Engineer: The target is an HPr family phosphocarrier protein from Bacillaceae: MIEKKVTVLLKHGLQARAGSKFVEKASAFNSDINIIKNGRLVVGKSIMGVMTLAVRQGEEIYLTADGTDEQNAIVALETFLLNKE

The starting design is a 70-residue minibinder: MSLFEELRILFIDTLLLFLEEGSSKSFIKKEVKIFIYYSNKFLPKKERPEALKQYKKIFKAFLKIYDAIN

Computed backbone of the complex, before any changes:
Amino acid sequence: MIEKKVTVLLKHGLQARAGSKFVEKASAFNSDINIIKNGRLVVGKSIMGVMTLAVRQGEEIYLTADGTDEQNAIVALETFLLNKE
Amino acid sequence: MSLFEELRILFIDTLLLFLEEGSSKSFIKKEVKIFIYYSNKFLPKKERPEALKQYKKIFKAFLKIYDAIN
């Protein structure tokens, strides 16, 4: 299991379409994916789950991946979160 | 803005996203259950009944629109 602190740089944070795209990417991995913000943990493969964290640009989260592809998942999902698009 | 108000806005916006993307009714109902689960987990206990009442009202109105379009 890998846990990594990420500052979200996405222009609109992890909401609406960006949240949907994150979930799409996370769902392609076999690993269990979780997002943690201020002690609140949600499953990273659920659109509504991810939305409830209300992650905004500039906020810090913890990203966790646990599985056979956990390293690839962390790299891909962190890269997505650090994109200013 | 309070967490309650923020979650209500996010609920509406995400339902509208599902409508725009053509998500199935069964998928939307599944995701709504997950939202309510996390909302109850994160909201102060005293706010949970009113939040649930508003989510139900919003989802009922959403389903009327969904059925009219689809």

Where do they meet?

Analyst: Every structure and outcome here is computed, and none has been checked by experiment. Two binder helices cover a largely nonpolar patch around target Ile47, Met48 and Thr52. At its edges, binder Glu20 and Glu21 pair with target Arg17, binder Glu6 pairs with target Arg56, and binder Phe42 lies against target Arg40.

Engineer: What does p.Glu21Gln do in the binder's first helix, where the glutamate forms a salt bridge with target Arg17?

Analyst: The change is predicted to be highly advantageous, and this candidate becomes the running best. Gln21 hydrogen bonds to target Ser20 instead. With binder Glu20 already pairing with the arginine, a neutral amide may suit this spot better than another negative charge.

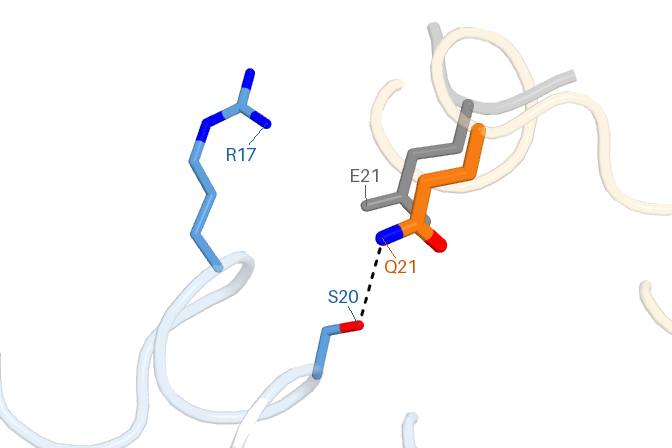
The change p.Glu21Gln near target Arg17 and Ser20, with the old side chain gray, the new one orange and target residues blue. Each close-up shows one of several predicted models, with close polar atoms joined by dashes; the description keeps to bonds found in a majority of the models.

Engineer: In the second helix, binder Phe35 rests on target Met48 and Thr52. How about p.Phe35Trp?

Analyst: That is predicted to be severely damaging. Trp35 also reaches target Met51, but binder Leu15 loses target Met48, and binder Glu31 loses its hydrogen bonds to target Ser46 and the Ile47 backbone. The larger ring probably pushes its neighbours out of position.

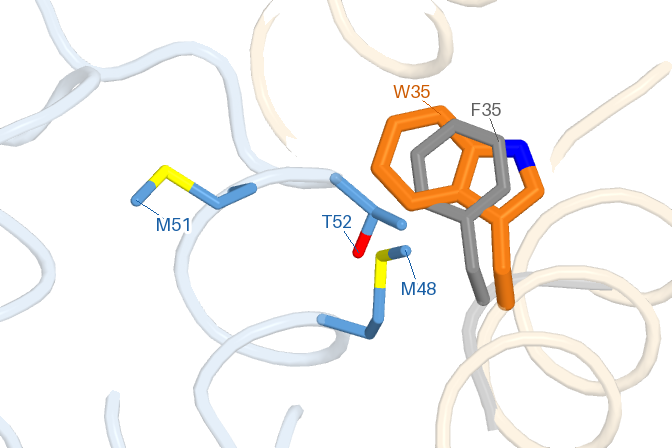
The change p.Phe35Trp beside target Met48, Met51 and Thr52.

Engineer: Binder Leu15 also touches target Met48. What happens with p.Leu15His?

Analyst: The prediction is heavy damage. No reliable bound arrangement emerges, so new contacts cannot be read. A polar ring is plausibly a poor replacement for leucine against methionine.

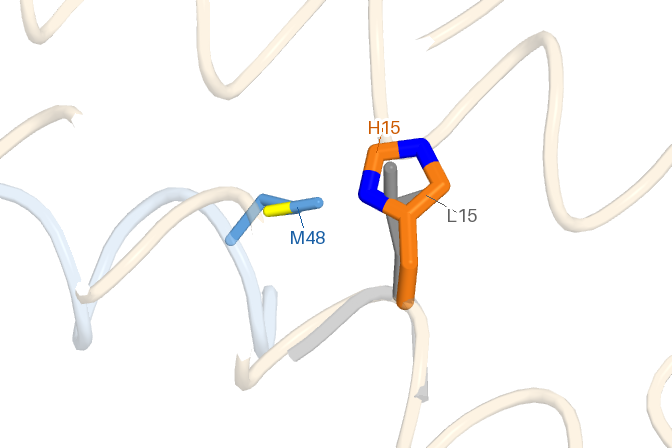
The p.Leu15His candidate overlaid on the earlier design's pose, with target Met48.

Engineer: And p.Phe18Arg, where the phenylalanine covers target Ile47 and Met48?

Analyst: It too is predicted to be very damaging. The binder cannot be placed with confidence, perhaps because burying a charge against those nonpolar side chains is costly.

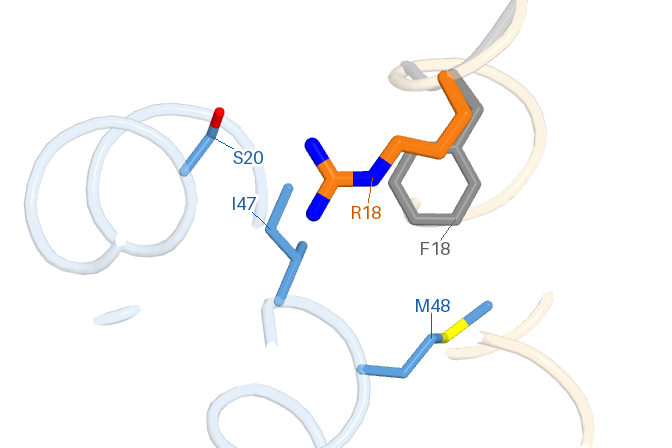
The p.Phe18Arg candidate overlaid on the earlier design's pose, with target Ser20, Ile47 and Met48.

Engineer: Binder Leu17 sits against target Ala16 and Arg17. How does p.Leu17Tyr fare?

Analyst: A strongly damaging effect is predicted. The binder's placement is again uncertain, so it is only an inference that tyrosine is too bulky to lie against this target helix.

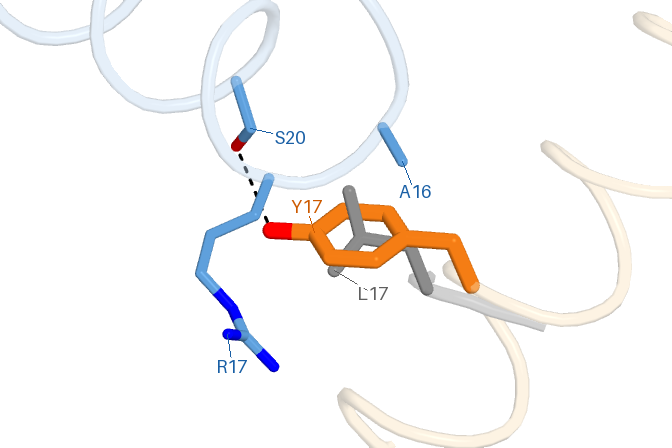
The change p.Leu17Tyr near target Ala16, Arg17 and Ser20.

Engineer: Binder Phe42 contacts target Arg40, Val42, Thr52 and Leu53. What about p.Phe42Gln?

Analyst: This candidate's change is predicted to be highly damaging. Gln42 still lies against target Arg40 and hydrogen bonds to it and to the target Thr52 backbone. Those bonds apparently cannot replace the ring's broad nonpolar contact.

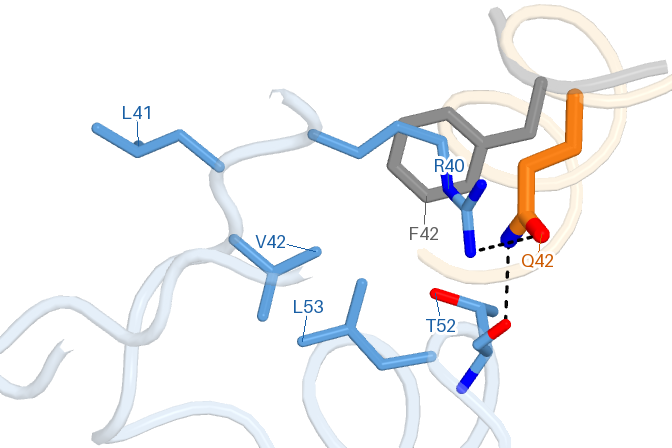
The change p.Phe42Gln among target Arg40, Val42, Thr52 and Leu53.

Engineer: Near the start of the first helix, binder Leu3 only grazes target Arg40. What comes of p.Leu3Phe?

Analyst: It is predicted to be strongly advantageous, and it joins Gln21 in the running best. Phe3 settles against target Arg40. A flat ring probably offers arginine's long chain and planar tip more surface than leucine does.

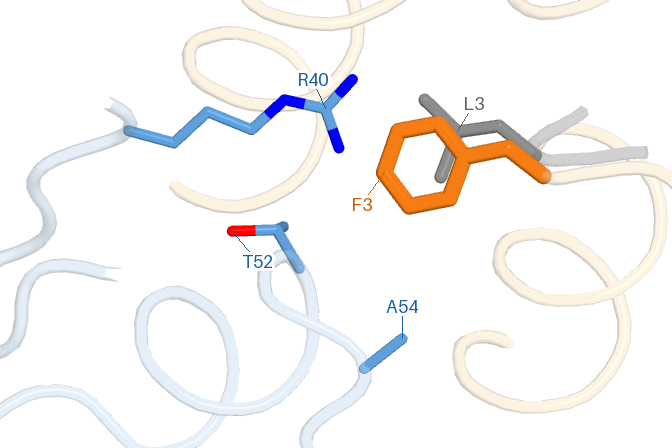
The change p.Leu3Phe with target Arg40, Thr52 and Ala54.

Engineer: Further along that helix, binder Leu10 touches target Gln15 and Ala54. What does p.Leu10Asn do?

Analyst: A large advantage is predicted, so the running best now carries Asn10 too. It contacts target Met51 and hydrogen bonds to its backbone, while binder Phe35 also gains contact with that methionine. The short amide may satisfy an exposed backbone group and let the surfaces fit more closely.

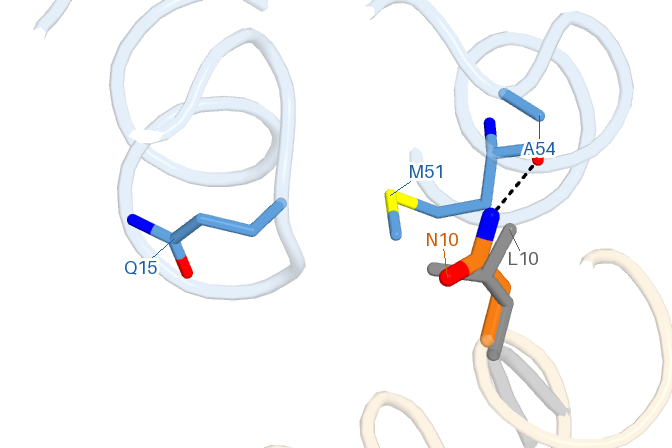
The change p.Leu10Asn beside target Gln15, Met51 and Ala54.

Engineer: With binder Phe3 now lying on target Arg40, how does p.Phe3Trp compare?

Analyst: It is predicted to be damaging, so Phe3 stays. Trp3 keeps target Arg40 and adds target Leu53, and these contacts do not explain the setback.

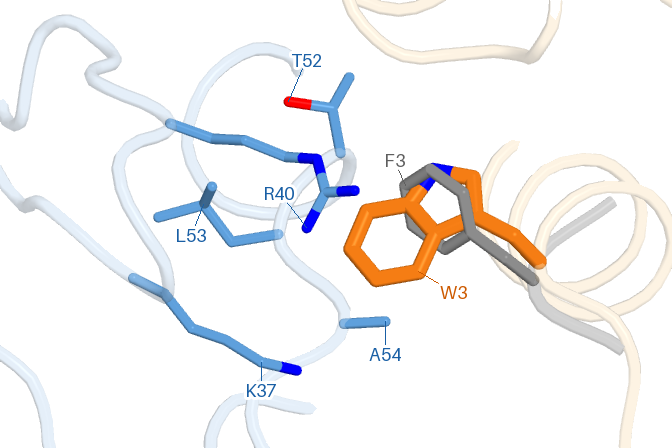
The change p.Phe3Trp near target Lys37, Arg40 and Leu53.

Engineer: Back at binder Leu17, against target Ala16 and Arg17, what about p.Leu17Asp?

Analyst: Severe damage is predicted. Asp17 hardly reaches target Arg17 or Ser20 and forms no salt bridge, and the losses elsewhere include binder Gln21's hydrogen bond. Taken with the tyrosine result, this suggests a need for a medium-sized nonpolar side chain.

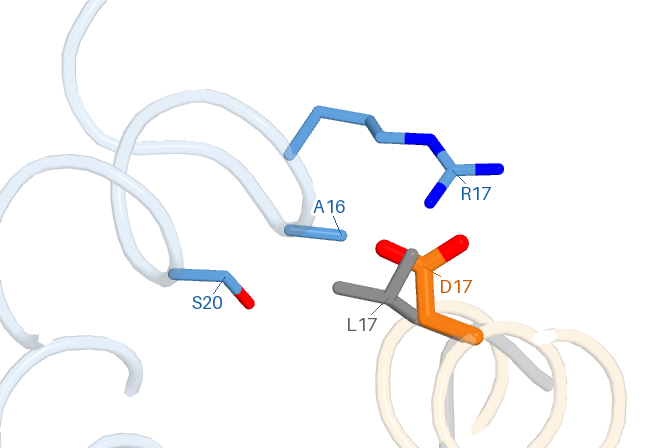
The change p.Leu17Asp with target Ala16, Arg17 and Ser20.

Engineer: In the running best, binder Phe42 touches target Arg40, Val42 and Thr52. What follows from p.Phe42Asp?

Analyst: The change is predicted to be very damaging. Asp42 makes a salt bridge with target Arg40 but gives up target Val42 and Thr52, and binder Phe3 loses the arginine. Pairing the charge seems worth less than surrounding it with rings.

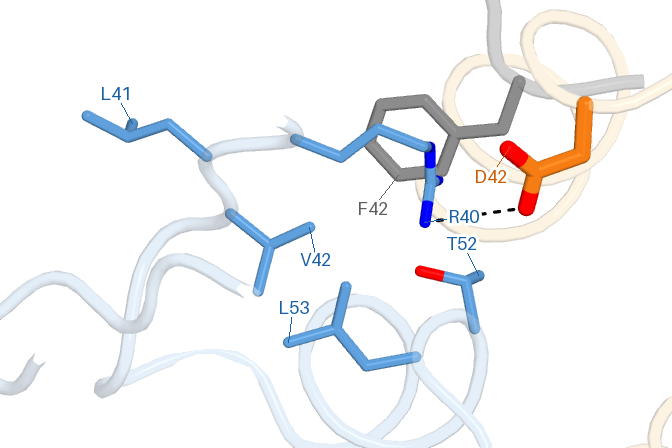
The change p.Phe42Asp beside target Arg40, Val42 and Thr52.

Engineer: And p.Phe42His, replacing the same ring on those same target residues?

Analyst: That is predicted to be damaging, and Phe42 remains. His42 touches target Arg40 and Thr52, hydrogen bonding to the latter. Like glutamine and aspartate, it misses target Val42, which may require a larger, less polar side chain.

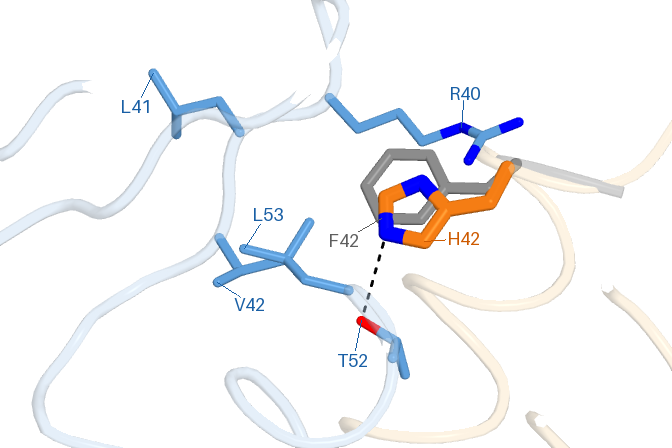
The change p.Phe42His near target Arg40, Val42 and Thr52.

Engineer: What if p.Phe3Pro replaces the other ring resting on target Arg40?

Analyst: The predicted effect is severely damaging. Pro3 has no lasting contact with the target, and binder Phe35 loses target Met51, although binder Phe42 gains contacts. Proline likely lacks the reach to cover the arginine.

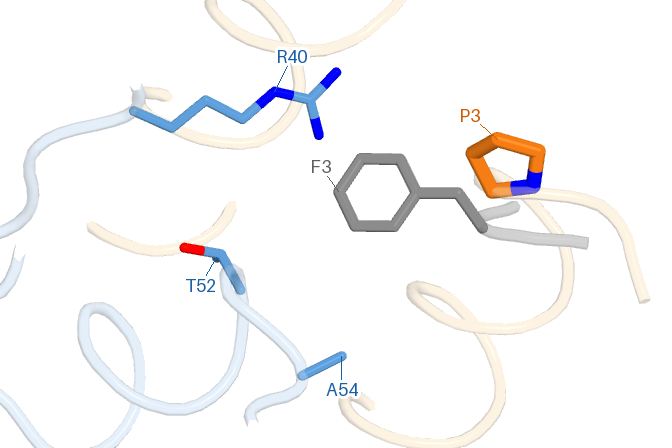
The change p.Phe3Pro with target Arg40, Thr52 and Ala54.

Engineer: How about p.Phe3Leu, trading that ring on target Arg40 for the original residue while keeping binder Asn10?

Analyst: Going back is predicted to be highly damaging. Leu3 merely brushes target Arg40 and Thr52, which suggests that the ring's contact still matters with Asn10 in place.

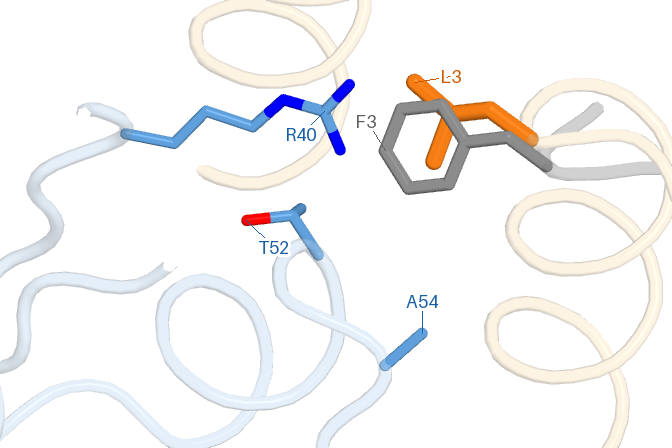
The change p.Phe3Leu beside target Arg40, Thr52 and Ala54.

Engineer: Binder Ser23 lies in the loop between the helices, with no consistent target contact. What does p.Ser23Thr do?

Analyst: It is predicted to be tolerated, about level with the running best, which keeps Ser23. Thr23 also stays clear of the target, probably explaining the small effect. Elsewhere, binder Thr14 and Glu31 gain contact with target Ile47, while binder Gln21 loses its bond to target Ser20.

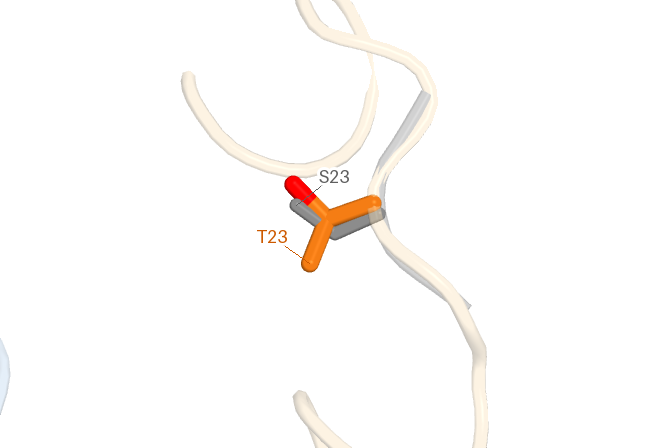
The change p.Ser23Thr, with no target residue near enough to draw.

Engineer: Binder Glu20 forms a salt bridge with target Arg17. What happens with p.Glu20Arg?

Analyst: Reversing the charge is predicted to be strongly damaging. Arg20 finds no stable partner, binder Leu17 loses target Arg17, and binder Gln21 loses its hydrogen bond. Repulsion between the arginines plausibly loosens this edge.

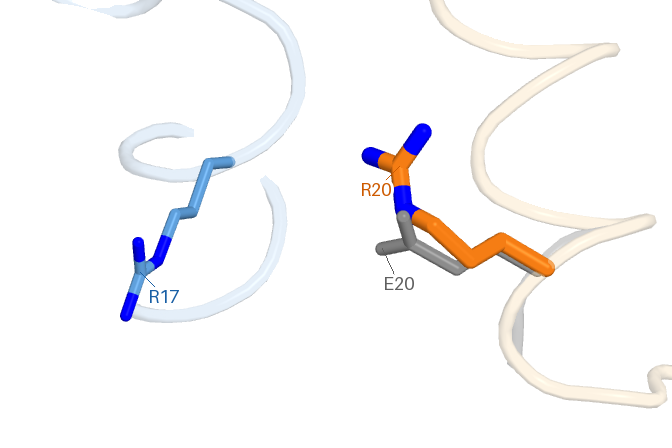
The change p.Glu20Arg near target Arg17.

Engineer: Binder Glu6 touches target Ala54 and forms a salt bridge with target Arg56. How does p.Glu6Val fare?

Analyst: This change is predicted to be tolerated, with no real gain, so Glu6 stays. Val6 only skims both target residues. The salt bridge may contribute little, as is common where water competes for the charges.

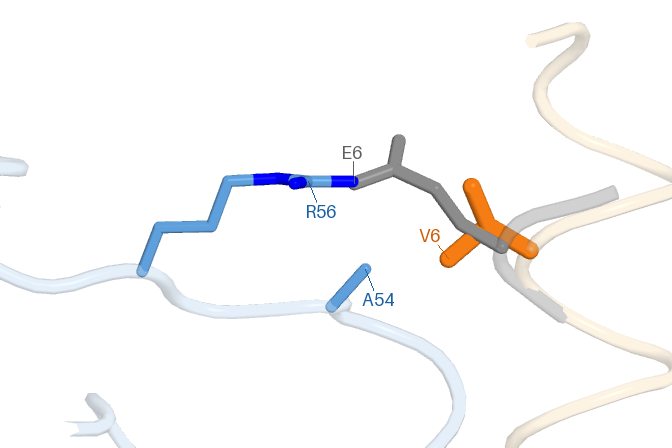
The change p.Glu6Val beside target Ala54 and Arg56.

Engineer: Which design is best overall?

Analyst: It combines p.Leu3Phe, p.Leu10Asn and p.Glu21Gln. It is predicted to be far better than the start, with a confidently modelled interface. Its sequence is: MSFFEELRINFIDTLLLFLEQGSSKSFIKKEVKIFIYYSNKFLPKKERPEALKQYKKIFKAFLKIYDAIN

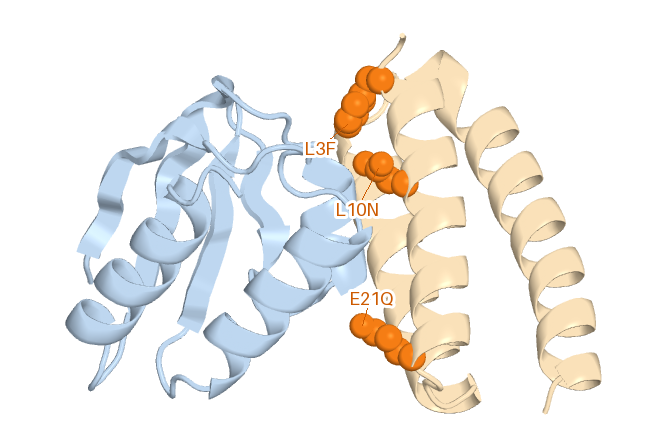
The whole final complex, with the target pale blue, the binder pale orange and side chains that differ from the start as orange spheres.

Engineer: What does this target want from a binder?

Analyst: The predictions favor nonpolar cover over target Ile47, Met48, Met51 and Thr52, supplied by binder Leu15, Phe18 and Phe35, with binder Leu17 against target Ala16 and Arg17. Binder Leu7, Phe11, Thr14 and Ile34 add contact, and binder Glu31 and Tyr38 hydrogen bond to the target backbone, though no candidate tests these positions.

Around target Arg40, they favor phenylalanine at binder positions 3 and 42. The preferred polar residues are binder Asn10 at the target Met51 backbone, acidic Glu20 facing target Arg17, and neutral Gln21 beside it. Binder positions 6 and 23 appear more forgiving.

They disfavor polar or charged replacements at binder positions 15, 17, 18 and 42, bulkier rings at 3, 17 and 35, leucine or proline at 3, and a positive charge at 20. A new hydrogen bond or salt bridge at position 42 is not predicted to make up for losing the phenylalanine.